Scientist: The target is a NUDIX hydrolase from Bacillus, possibly just one domain of it, and the binder is a 65-residue minibinder.

Target sequence: MKQNISVSVKAAVVKDDSVLLVEYVDHVGLHYNLPGGKVKNGESLREAVLRKVYKETCLKVEVVKMMFVVEYVPDKWNGEFGDQQKVQFQFLCKALPGSHPKIPNPPDENQTGVRWVKIDDIDKVFLLPRIGKKLKIALNEELTRSDALVDKW

Starting binder: PRKMTKEEAQAVIEELEREYGGNLPKLQKAAVAYFMKHKKEMSPEAKELMLQFIRAVDLEILKQQ

Where does the binder sit?

Colleague: Its second and third helices lie against a patch of strands and loops. Binder V32, F35 and M36 gather around target V25, F35 and L51 touch target T112, and I54, R55 and D58 meet target L30. Binder R55 also forms a salt bridge with target E23. All the structures and binding outcomes we discuss come from prediction, not measurement.

Scientist: What does L to H at position 49 do?

Colleague: Predicted affinity stays about level. The position is in helix 3, but neither leucine nor histidine keeps any hold on the target, so the parent sequence stands.

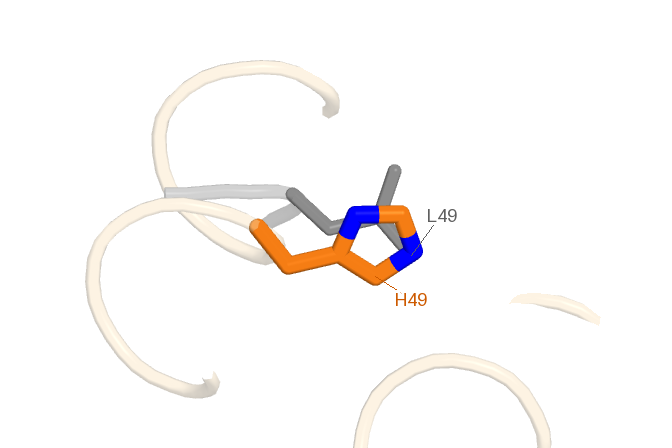
L to H at position 49, with no target residue near enough to draw; close-ups show old side chains in gray, new ones in orange and target residues in blue. Each close-up shows one of several predicted models, with close polar atoms joined by dashes; the text goes by what most predictions agree on, which may be fewer bonds.

Scientist: And H to Y at position 38?

Colleague: The modelled interaction hardly changes. Neither ring engages the target from this spot in helix 2, and the mutation is dropped.

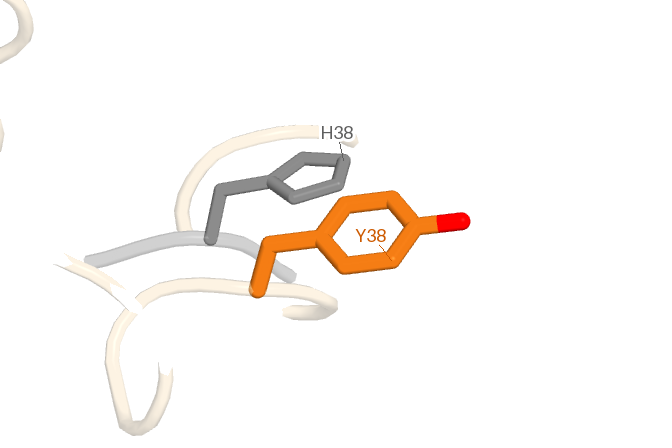
H to Y at position 38, with no target residue in range.

Scientist: What about E to K at position 41?

Colleague: It has little predicted effect and is left behind. The charge reverses, but this loop residue has no steady target partner either way.

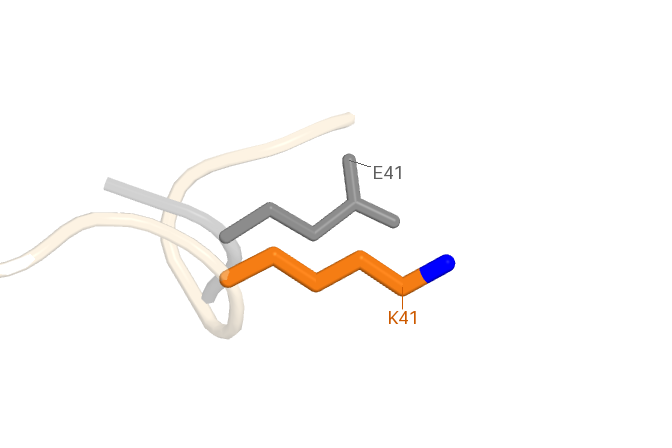
E to K at position 41, with no target residue nearby.

Scientist: How does D to N at position 58 fare?

Colleague: Predicted binding is much the same. Both side chains rest against target L30 from helix 3, so the negative charge seems dispensable in this setting. The aspartate stays.

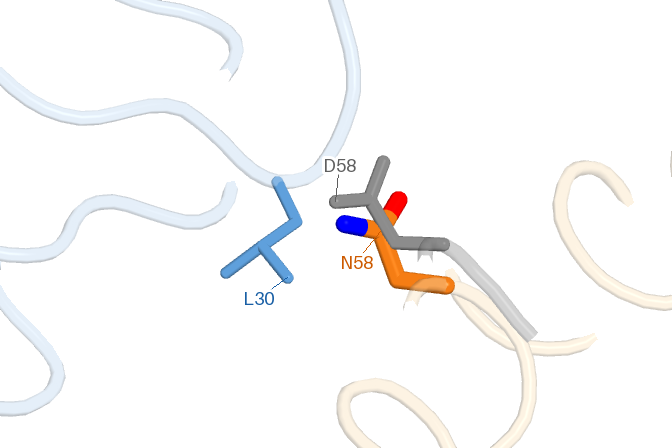
D to N at position 58, with target L30.

Scientist: And V to T at position 32?

Colleague: The modelled interaction gets weaker, so valine stays. It packs from helix 2 against target V25 and G29, while the mutant cannot be placed on the target reliably. Threonine has a similar shape but swaps a methyl for a hydroxyl, which probably suits this nonpolar patch poorly.

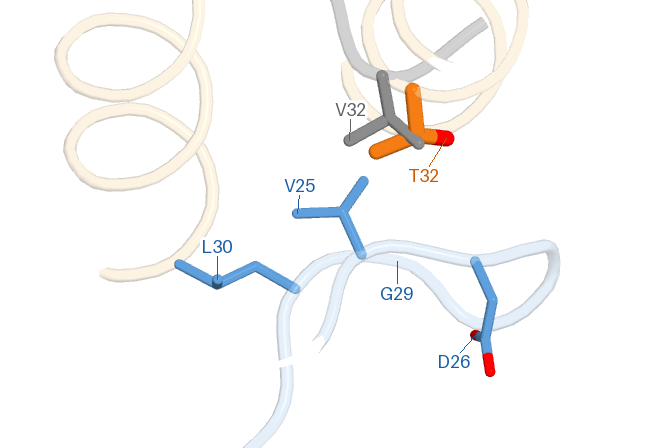
V to T at position 32, with target V25, D26, G29 and L30.

Scientist: What happens with P to M at position 1?

Colleague: Predicted affinity barely moves. The binder's first residue makes no lasting target contact in either form, and proline remains.

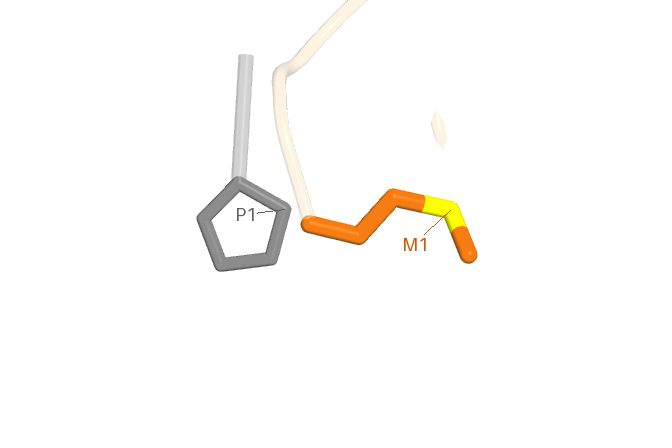
P to M at position 1, with no target residue close enough to show.

Scientist: Suppose we combine E to A at position 7, I to L at position 54 and D to S at position 58?

Colleague: That is predicted to boost binding, and the mutant becomes the parent sequence. In helix 3, isoleucine 54 meets only target L30, while leucine also reaches V25. Serine 58 replaces packing against L30 with a hydrogen bond to its backbone. Position 7, in helix 1, stays out of contact. Elsewhere, binder Q28 gains target G29, and binder L62 gains target V125. Broader hydrophobic packing is a plausible cause, but no single mutation can take the credit.

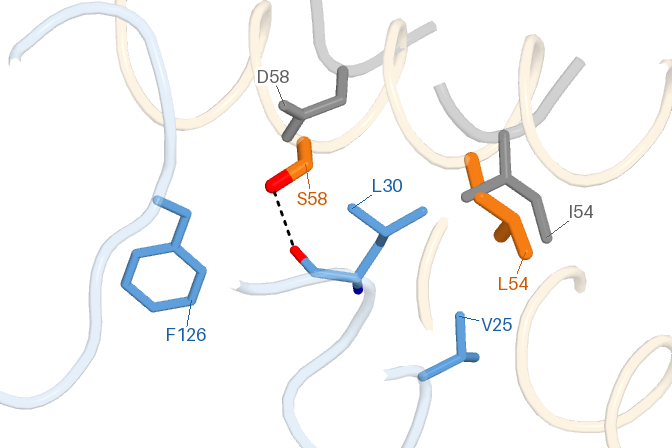
I to L at position 54 and D to S at position 58, with target V25, L30 and F126.

Scientist: What about E to D at position 14?

Colleague: The modelled interaction holds steady. This shortens an acidic side chain in helix 1 that engages the target at neither length, and it isn't kept.

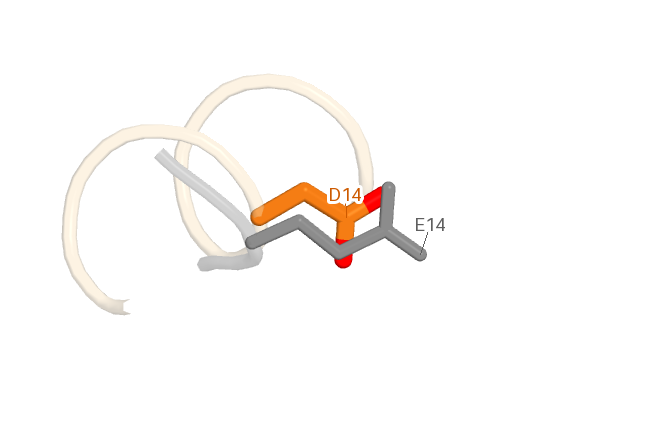
E to D at position 14, with no target residue in range.

Scientist: And F to N at position 35?

Colleague: Predicted affinity decreases sharply, so phenylalanine stays. From helix 2, its ring lies against target V25 and T112, whereas asparagine only grazes V25. Binder L62 also loses target V125. A small polar amide probably cannot replace that broad nonpolar surface.

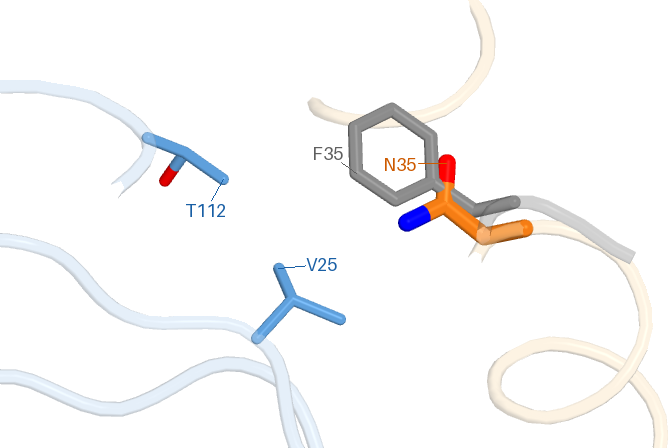
F to N at position 35, with target V25 and T112.

Scientist: How about K to R at position 47?

Colleague: Predicted binding is essentially unchanged. Lysine has no regular partner from this part of helix 3, and arginine merely brushes target Q111 and T112, apparently too lightly to matter. The parent sequence keeps lysine.

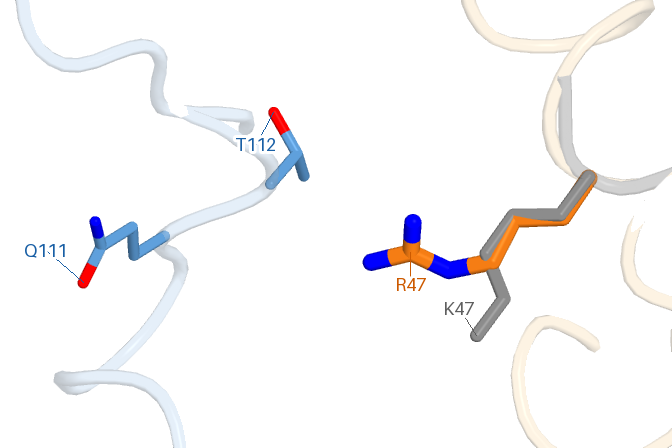
K to R at position 47, with target Q111 and T112.

Scientist: What does Q to S at position 28 do?

Colleague: It leaves predicted affinity about where it is, and isn't adopted. Glutamine reaches from helix 2 to target G29 and the shorter serine doesn't, suggesting that this contact contributes little.

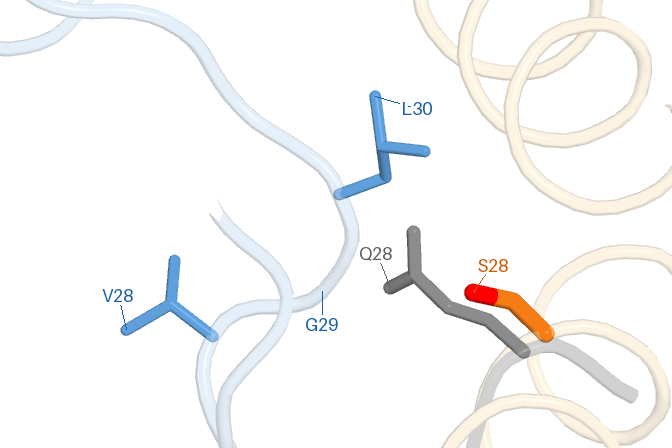
Q to S at position 28, with target V28, G29 and L30.

Scientist: Now take L to Y at position 51, L to V at position 54 and L to E at position 62 together.

Colleague: The modelled interaction gets much weaker, and none of these helix 3 mutations is kept. Leucine 51 touches target T112, while tyrosine packs on E23, V25 and T112 and hydrogen bonds to E23 and the T112 backbone. Glutamate 62 keeps leucine's contact with target V125, loses K124 and forms a salt bridge with R115. Binder K39 also gains a hydrogen bond to target N110.

Scientist: What is lost, then?

Colleague: Valine 54 reaches neither target V25 nor L30. Binder V32 comes off V25, F35 off T112 and Q28 off G29. The new polar bonds apparently fail to make up for the lost packing, though we can't blame any one mutation.

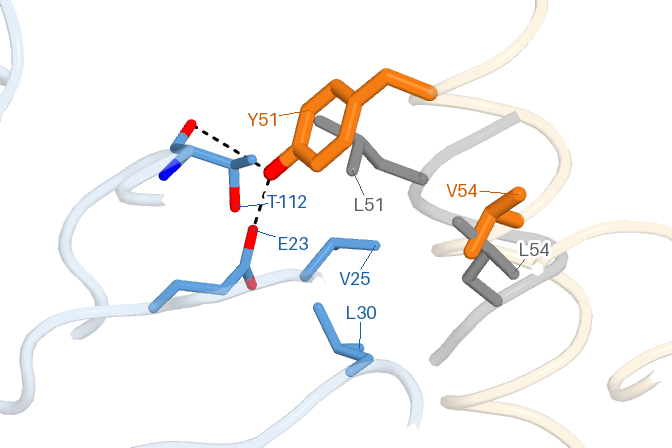
L to Y at position 51 and L to V at position 54, with target E23, V25, L30 and T112.

Scientist: And L to A at position 59?

Colleague: Predicted affinity increases, making this the parent sequence. Both side chains only skim target K124 from helix 3, so their own contacts don't explain it. Binder R55 now packs against target R115; perhaps removing bulk lets the helix settle differently.

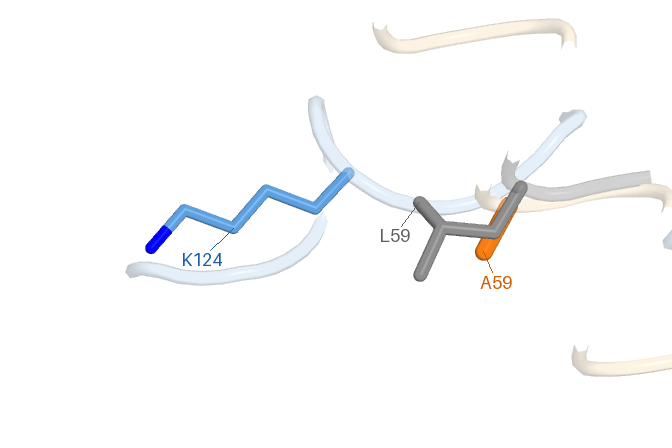
L to A at position 59, with target K124.

Scientist: What about F to A at position 35?

Colleague: It is predicted to diminish binding and is set aside. Alanine loses the ring's contacts with target V25 and T112. It is nonpolar too, so size seems to matter here.

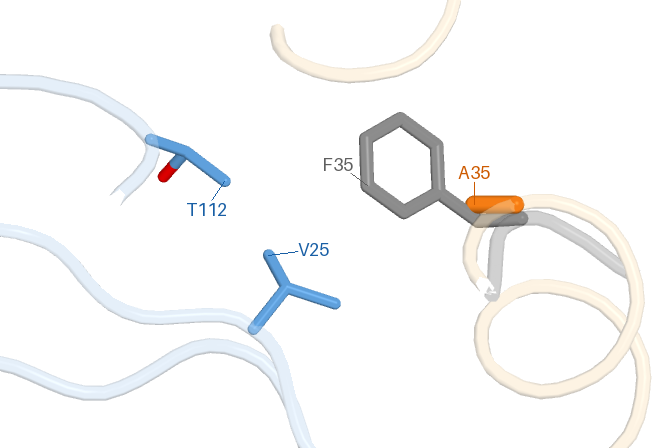
F to A at position 35, with target V25 and T112.

Scientist: And F to Q at position 35?

Colleague: Predicted affinity decreases, so phenylalanine remains. Glutamine makes only glancing contact with target V25 and misses T112. Binder L62 picks up target F126, but that apparently cannot offset losing the ring.

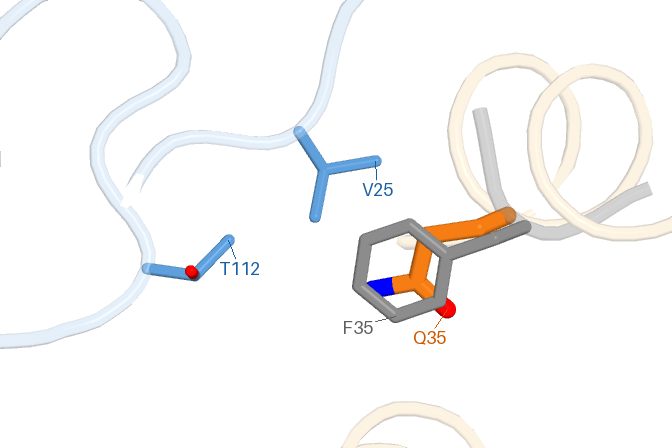
F to Q at position 35, with target V25 and T112.

Scientist: How does F to T at position 35 compare?

Colleague: The modelled interaction gets weaker, and the parent sequence stands. Threonine holds neither target V25 nor T112. Like asparagine, alanine and glutamine, it probably offers too little nonpolar surface to span them.

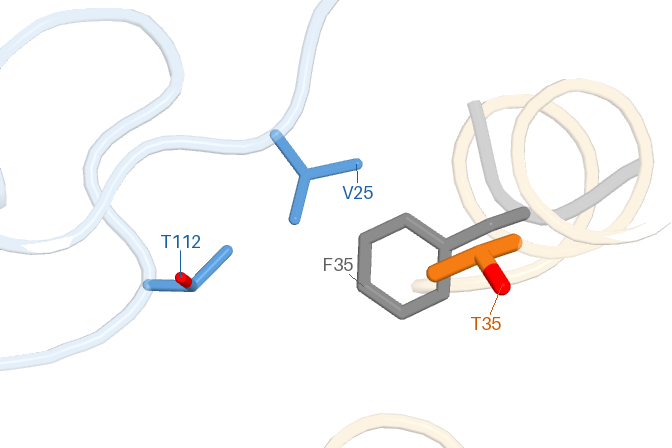
F to T at position 35, with target V25 and T112.

Scientist: What about S to D at position 58?

Colleague: This is predicted to boost binding, and it is kept. Serine's hydrogen bond to the target L30 backbone goes, and aspartate lies against target F126. Binder L62 also gains F126, and M36 gains target V25, while Q28 leaves G29, V32 leaves V25 and R55 leaves L30. Aspartate touches L30 in the starting binder, so its role seems to depend on its neighbours. The result also hints that serine isn't what drives the gain in the mutant that introduces it.

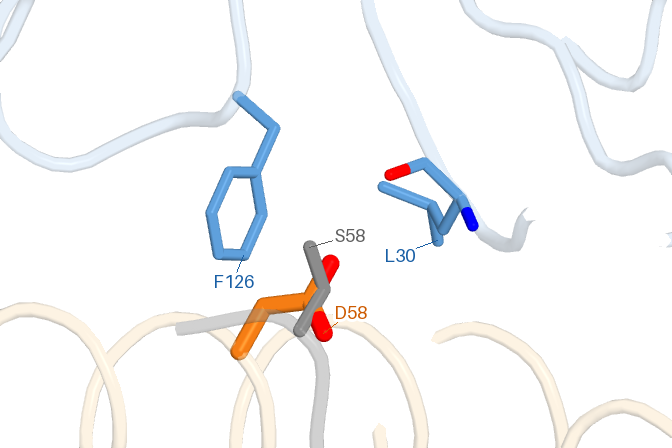
S to D at position 58, with target L30 and F126.

Scientist: So which design is best overall?

Colleague: That last mutant, with far stronger predicted binding than the start and a confidently modelled interface. It carries E to A at position 7, I to L at position 54 and L to A at position 59, with position 58 back to aspartate.

Final binder: PRKMTKAEAQAVIEELEREYGGNLPKLQKAAVAYFMKHKKEMSPEAKELMLQFLRAVDAEILKQQ

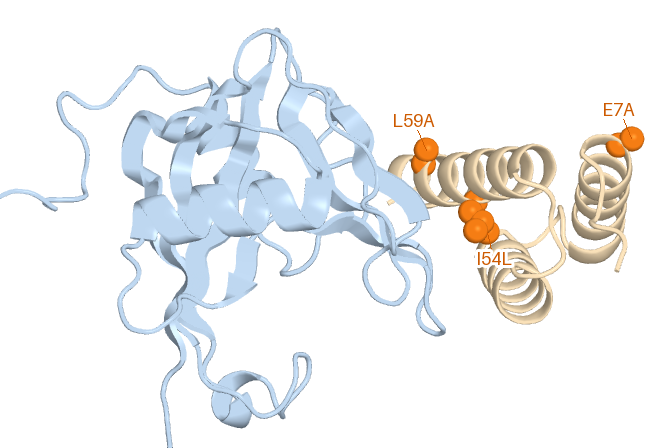
The whole final complex, with the target pale blue, the binder pale orange and side chains that differ from the start as orange spheres.

Scientist: What does this target want from a binder?

Colleague: The predictions favor hydrophobic cover around target V25 and L30. That means a large ring at binder position 35, spanning V25 and T112, and nonpolar valine at 32, against G29. Binder M36 covers target V25 to H27, L51 meets T112, and L54 bridges V25 and L30, though none of those is varied alone.

Binder R55 supplies a salt bridge to target E23, despite lying near the like-charged R115. In the final setting, the predictions prefer aspartate to serine at 58, against target F126, and alanine to leucine at 59, with binder L62 lying along target K124 to F126.

They argue against small or polar residues at 35, threonine at 32, and trading hydrophobic packing for extra polar bonds. Single mutations at positions clear of the target make little predicted difference.